Q: The target is the swarming motility protein SwrAA from Bacillaceae: MKKTSYQRELVYQGLVDEMSSVVSQLNAQASYSKYIRLFCMYLANYTAKSTIDEIDQSCVKDYFKYLTKSHKRLSITLSDIKKSMQMISDALQIDFDQSINDFSMTNSDLWNNLK

The starting minibinder is: SLKKEIEKIYERNAEIIAKKAMEGKKAEAERQLEEGKKEIEAKASGKIVKEIFDKLEDILFEGTRMYRLNQ

Predicted structure:
Amino acid sequence: MKKTSYQRELVYQGLVDEMSSVVSQLNAQASYSKYIRLFCMYLANYTAKSTIDEIDQSCVKDYFKYLTKSHKRLSITLSDIKKSMQMISDALQIDFDQSINDFSMTNSDLWNNLK
Amino acid sequence: SLKKEIEKIYERNAEIIAKKAMEGKKAEAERQLEEGKKEIEAKASGKIVKEIFDKLEDILFEGTRMYRLNQ
Repeated sequence: MKKTSYQRELVYQGLVDEMSSVVSQLNAQASYSKYIRLFCMYLANYTAKSTIDEIDQSCVKDYFKYLTKSHKRLSITLSDIKKSMQMISDALQIDFDQSINDFSMTNSDLWNNLK
Repeated sequence: SLKKEIEKIYERNAEIIAKKAMEGKKAEAERQLEEGKKEIEAKASGKIVKEIFDKLEDILFEGTRMYRLNQ
């Protein structure tokens, strides 16, 4: 069953709190705030995940596909996507597989069209 | 066809909802969501209506969070 607006807000806030706690231990935590909220919005809206322990490489791969597909609607830049990648790598210690890195490199049309 | 007609109604409403929500006009976006639902219900019923409603609600949630992000 699809989450209600109320349920999405509860999941969103819980994820933001959890991610912010993890990131608070990093030297760059203030610069990641926007990217934490963007990621948690995606998780609450488009996934069944409600805790950061559930996040794996497949989830992260799908997130970056979402960002590249939706960048115009969301008014996000290439810099936003790069900082999102850096935030997730630092905060979750997820080892990005080669397909995520290759996807980022082979999306040259996206990179060029963002600016 | 009916399917194409429904897709056009969805796309038009989704665009307006997203724009209003991302401008911080949540009440206007919510009104557009309800008008879009009525427009869809006038043309179709059953499972496809629920799927379209869910997608429009996703756009509203997304847009309202993007507005907060950009503050």

A: Every structure and binding effect here is a computer prediction rather than a measurement.

Q: The first design changes binder aspartate 58 to tyrosine and methionine 66 to tyrosine, both in helix 3. On the target, Asp58 salt-bridges Lys2 and Arg8, makes a backbone hydrogen bond with Asn45 and touches Tyr46, while Met66 meets Leu38 and Leu74. What happens?

A: The calculation strongly disfavors it and finds no reliable binding pose, so the start remains our reference, the best design so far. Losing the acid between two positive target residues may contribute.

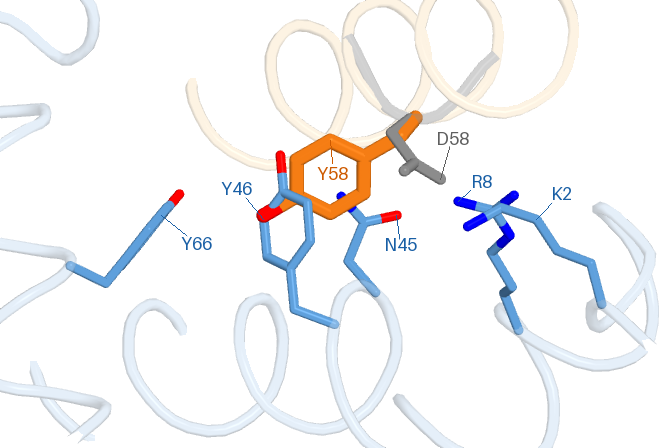
Aspartate 58 to tyrosine, overlaid on the reference pose, with the old side chain gray, the new orange, and target Lys2, Arg8, Asn45 and Tyr46 blue. In every panel, a dashed line is a polar contact in that particular model; a bond that most other predictions lack is treated as absent in the text.

Q: What about aspartate 54 to tyrosine, aspartate 58 to leucine and glutamate 62 to valine? Asp54 touches target Lys2. Glu62 salt-bridges target Arg73, hydrogen-bonds to Tyr46 and Tyr66, and lies against Met41 and Leu74.

A: By the model, this design is far less likely to bind. It has no dependable placement, plausibly because three acids vanish from a positively charged surface.

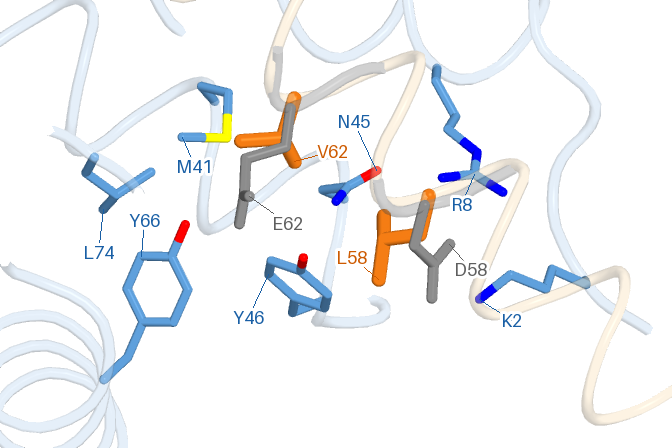
Glutamate 62 to valine and aspartate 58 to leucine, overlaid near target Lys2, Arg8, Tyr46 and Tyr66.

Q: And phenylalanine 53 to threonine with aspartate 54 to serine? Phe53 has no lasting target contact, and Asp54 rests against target Lys2.

A: The pair is favored by the calculation and becomes the reference. Ser54 hydrogen-bonds to Lys2, a possible source of the gain, though Thr53 could help without a steady contact of its own.

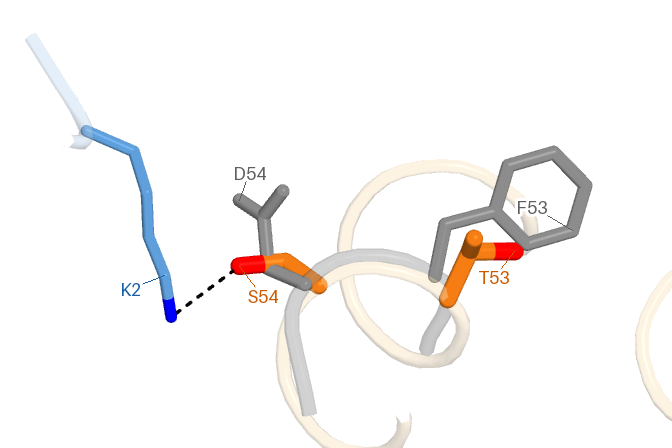
Aspartate 54 to serine and phenylalanine 53 to threonine, with target Lys2.

Q: Next come serine 54 to aspartate, beside target Lys2, and glutamate 62 to glutamine, at the salt bridge with target Arg73.

A: They are predicted to destabilize the complex greatly, leaving its arrangement uncertain. The start accommodates Asp54, so suspicion falls on Gln62, which keeps glutamate's shape but lacks its charge.

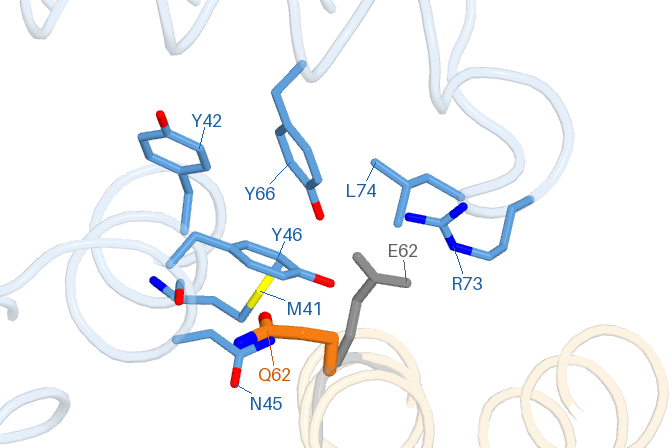
Glutamate 62 to glutamine, overlaid near target Tyr46, Tyr66 and Arg73.

Q: How do aspartate 58 to leucine and glutamate 62 to alanine fare? Between them, these acids pair with target Lys2, Arg8 and Arg73.

A: The model makes binding much less likely and settles on no pose. Neither new side chain can form salt bridges or hydrogen bonds, which probably matters here.

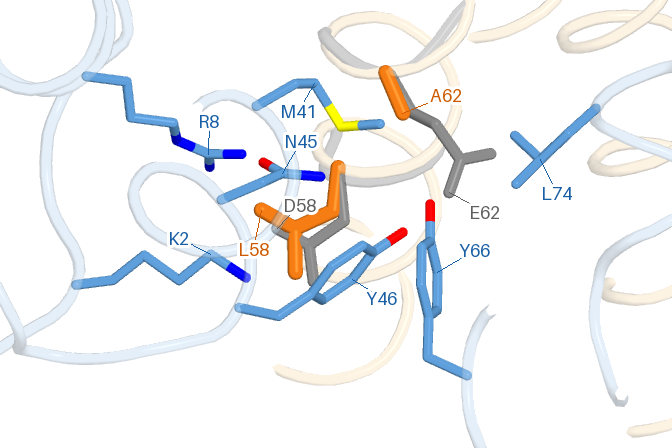
Glutamate 62 to alanine and aspartate 58 to leucine, overlaid near target Lys2, Arg8 and Tyr46.

Q: Consider aspartate 58 to asparagine, facing target Lys2 and Arg8, with methionine 66 to leucine, facing target Leu38 and Leu74.

A: This design is heavily disfavored by the calculation. Asn58 hydrogen-bonds to Arg8 but forms neither salt bridge. Leu66 reaches only Leu74, which binder Met22 stops touching. Both lost charge and looser packing may count.

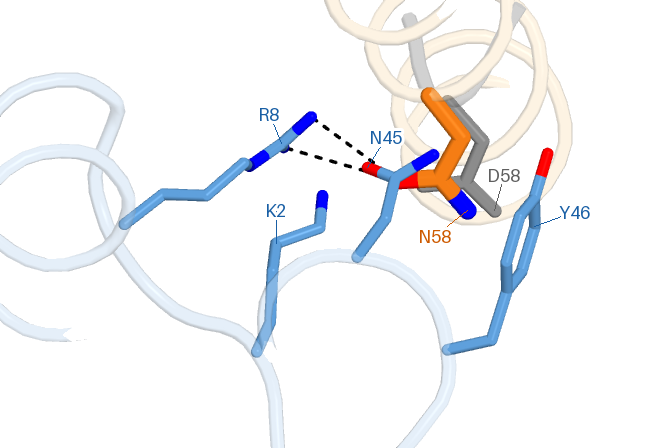
Aspartate 58 to asparagine, with target Lys2, Arg8, Asn45 and Tyr46.

Q: What of aspartate 58 to proline and phenylalanine 61 to leucine? Both old residues contact target Arg8 and Asn45.

A: A large destabilization is predicted, with no trustworthy pose. Proline removes the charge and may distort helix 3, but its effect cannot be separated from that of Leu61.

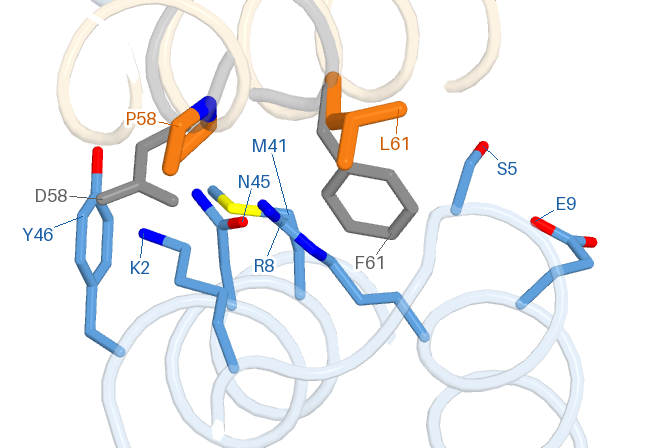
Aspartate 58 to proline and phenylalanine 61 to leucine, overlaid near target Lys2, Arg8 and Asn45.

Q: Near the binder's tail, take leucine 69 to glutamate and asparagine 70 to aspartate. Leu69 nestles against target Lys34, Arg37 and Leu38, while Asn70 only grazes Lys34.

A: The calculation strongly disfavors them. Neither acid holds a target contact, and binder Met66 loses target Leu74. Despite the positive charges nearby, this patch seems to prefer nonpolar packing.

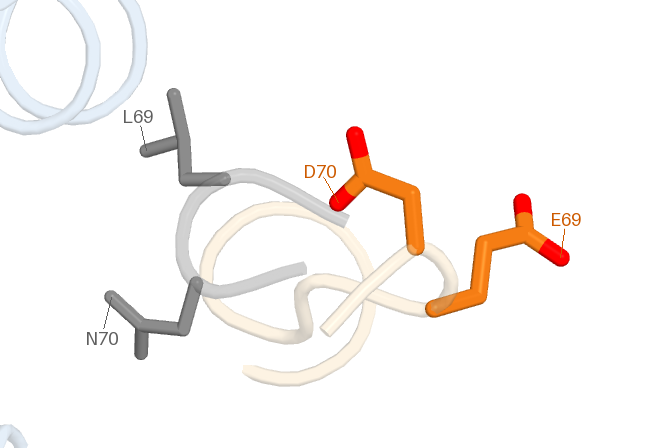
Leucine 69 to glutamate and asparagine 70 to aspartate, with the old binder overlaid on the new pose and no target residue close enough to draw.

Q: Suppose we combine serine 54 to tyrosine, glutamate 62 to glutamine and methionine 66 to alanine. Their target partners include Lys2, Arg73 and Leu38, respectively.

A: Binding is far less likely, by the model, and no clear pose emerges. Neutralizing position 62 and shrinking the nonpolar side chain at 66 are both plausible causes.

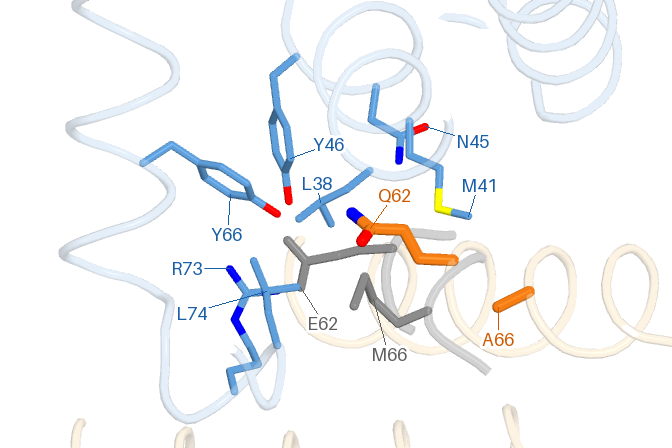
Glutamate 62 to glutamine and methionine 66 to alanine, with target Leu38, Tyr46, Arg73 and Leu74.

Q: And aspartate 58 to glutamate, at target Lys2 and Arg8, with methionine 66 to tyrosine, at target Leu38 and Leu74?

A: These mutations are predicted to destabilize the complex severely, and the binder cannot be placed reliably. The charge survives, so the acid's extra length or the tyrosine's bulk may be responsible.

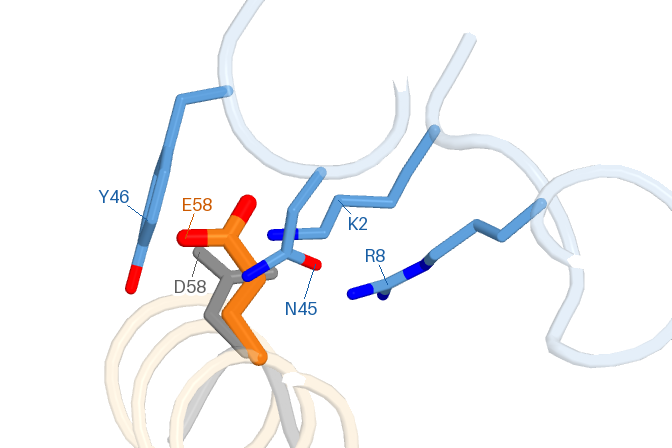
Aspartate 58 to glutamate, overlaid near target Lys2, Arg8, Asn45 and Tyr46.

Q: Another design has arginine 12 to lysine, phenylalanine 61 to aspartate and arginine 65 to tyrosine. Arg12, in helix 1, has no stable target contact. Phe61 touches target Arg8 and Asn45, while Arg65 salt-bridges target Glu9 and leans on Tyr12 and Met41.

A: It is more likely to bind, by the model, and takes over as the reference. Asp61 hydrogen-bonds to target Ser5 and salt-bridges Arg8. Tyr65 hydrogen-bonds to Glu9's side chain and backbone and sits against Tyr12, Met41 and Asn45. Binder Glu57 gains a salt bridge with target Lys2, while Asp58 loses its bond to Asn45. The new contacts may outweigh the losses, though no single mutation can be credited.

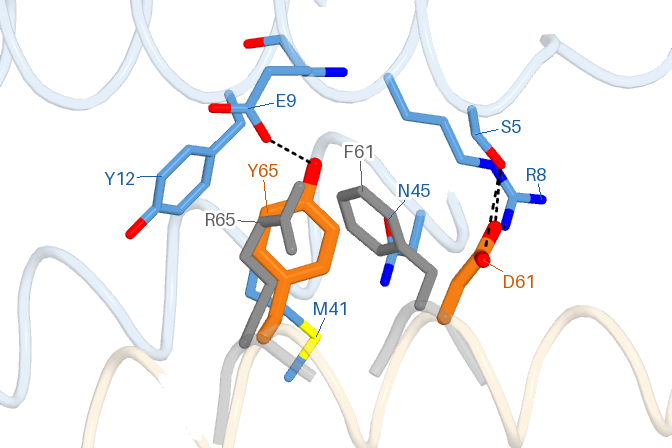
Arginine 65 to tyrosine and phenylalanine 61 to aspartate, with target Ser5, Arg8, Glu9 and Tyr12.

Q: What follows from methionine 22 to aspartate, glutamate 62 to valine and tyrosine 65 to leucine? Met22, in helix 1, touches target Leu74, while Glu62 and Tyr65 engage target Arg73 and Glu9.

A: The combination is sharply disfavored by the calculation and yields no convincing pose. It probably suffers from losing polar bonds and placing a charge beside a leucine.

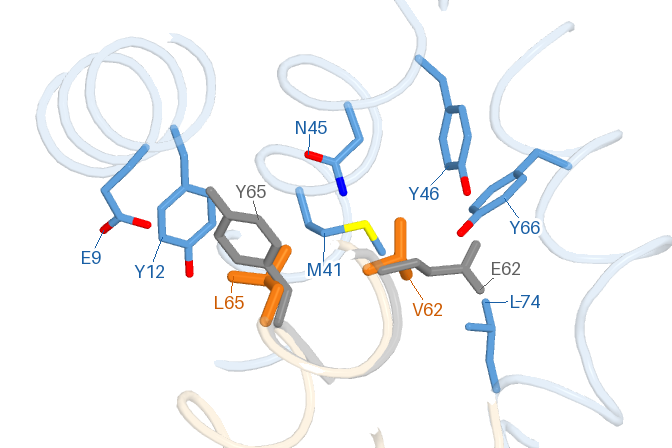
Glutamate 62 to valine and tyrosine 65 to leucine, overlaid near target Glu9, Tyr12, Tyr46 and Tyr66.

Q: How about alanine 18 to valine with tyrosine 65 to leucine? Ala18, in helix 1, touches target Arg73, and Tyr65 bonds to target Glu9.

A: This is predicted to destabilize the complex. Val18 still meets Arg73, and Leu65 lies against target Glu9, Tyr12 and Met41. The missing hydrogen bonds to Glu9 are a likely cost.

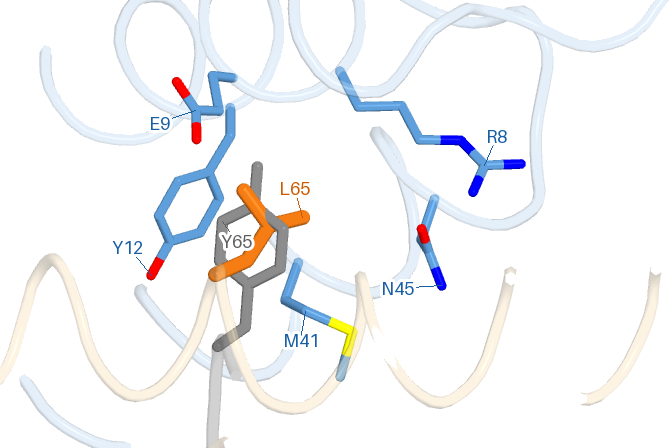
Tyrosine 65 to leucine, with target Glu9, Tyr12 and Met41.

Q: Now take aspartate 61 to phenylalanine and leucine 69 to isoleucine. Asp61 bonds to target Ser5 and Arg8. Leu69 touches target Lys34, Arg37 and Leu38, with a backbone hydrogen bond to Arg37.

A: The calculation favors this design, making it the reference. Phe61 rests on Ser5 and Arg8, and Ile69 retains only the Arg37 contacts. Binder Asp58 regains its bond to target Asn45, while Glu57 loses target Lys2 and Tyr65 loses Asn45. These contacts do not clearly explain the gain.

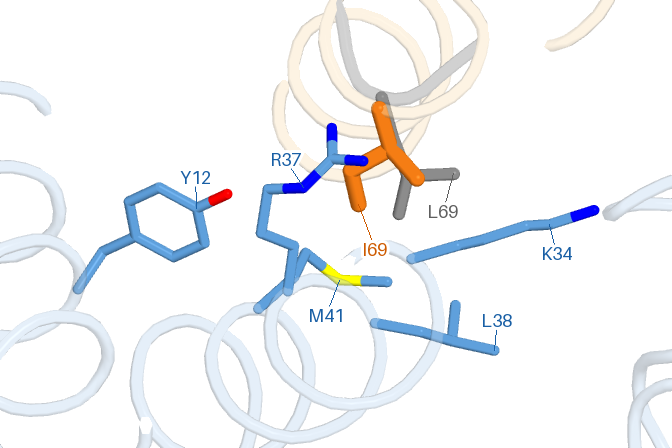
Leucine 69 to isoleucine, with target Lys34, Arg37 and Leu38.

Q: What about alanine 18 to glutamate and glutamate 62 to serine, both at positions contacting target Arg73?

A: By the model, binding becomes much less likely. Glu18 salt-bridges Arg73, but Ser62 lacks the hydrogen bonds to target Tyr46 and Tyr66, and binder Ile59 loses Arg73. A salt bridge from elsewhere apparently cannot replace Glu62's network.

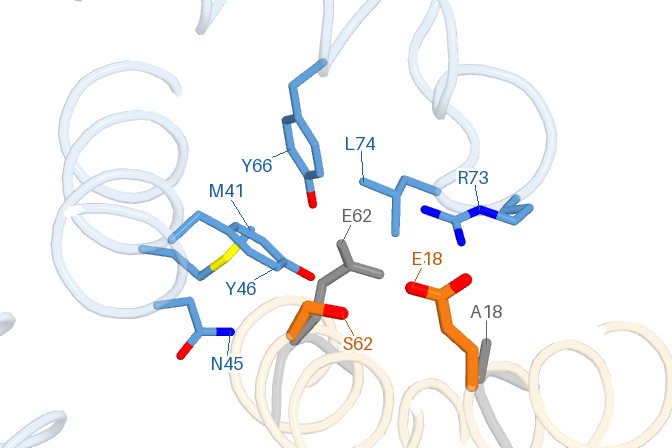
Glutamate 62 to serine and alanine 18 to glutamate, with target Tyr46, Tyr66 and Arg73.

Q: And aspartate 58 to tryptophan, tyrosine 65 to serine and asparagine 70 to glutamine? On the target, Asp58 pairs with Lys2 and Arg8, Tyr65 contacts Glu9, Tyr12 and Met41, and Asn70 brushes Lys34.

A: The design is disfavored by the calculation. Trp58 keeps target Asn45 and Tyr46 without the salt bridges, and Ser65 touches only Met41. Gln70 hydrogen-bonds to the backbone of target Leu74 and Ser75, perhaps offsetting some of the loss.

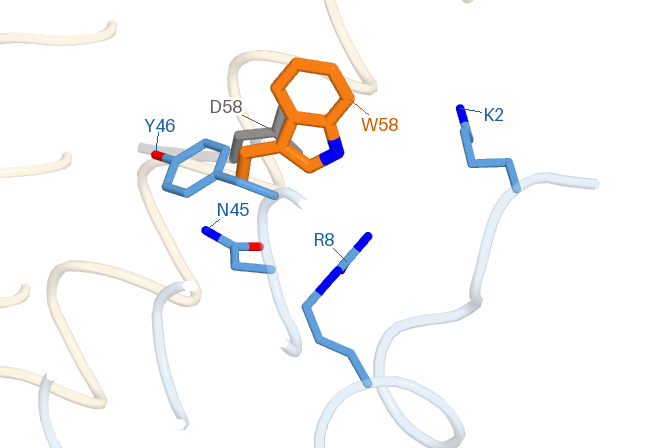
Aspartate 58 to tryptophan, with target Lys2, Arg8, Asn45 and Tyr46.

Q: Which design ranks highest overall?

A: The one carrying arginine 12 to lysine, phenylalanine 53 to threonine, aspartate 54 to serine, arginine 65 to tyrosine and leucine 69 to isoleucine. By the model, it is far more likely to bind than the start: SLKKEIEKIYEKNAEIIAKKAMEGKKAEAERQLEEGKKEIEAKASGKIVKEITSKLEDILFEGTYMYRINQ

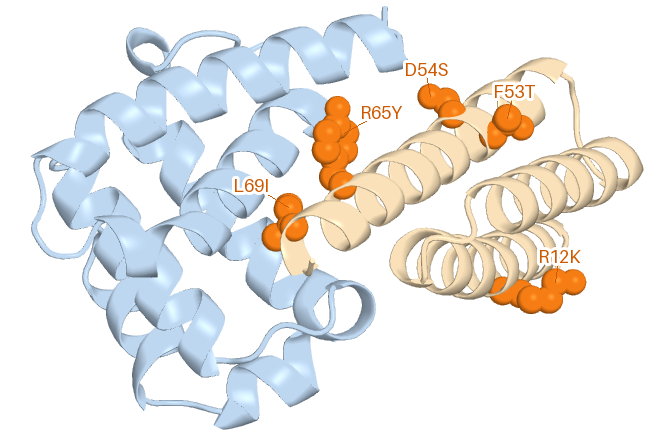
The whole final complex, with the target pale blue, the binder pale orange and side chains that differ from the start as orange spheres.

Q: What does this target want from a binder?

A: The predictions favor an interface carried by helix 3, with Asp58 facing target Lys2 and Arg8, and Glu62 joining target Arg73, Tyr46 and Tyr66. Around them, they favor a small hydrogen-bonding serine at 54 and a tyrosine at 65 that both packs and bonds to target Glu9. Nonpolar side chains complete the surface: Phe61 against target Ser5 and Arg8, Met22 and Met66 against target Leu74, and Ile69 against target Arg37.

They argue against replacing Asp58, Glu62 or Met66, shrinking Tyr65, or putting acids at 69 and 70. Every design changes several residues at once, so these preferences for individual positions remain inferences.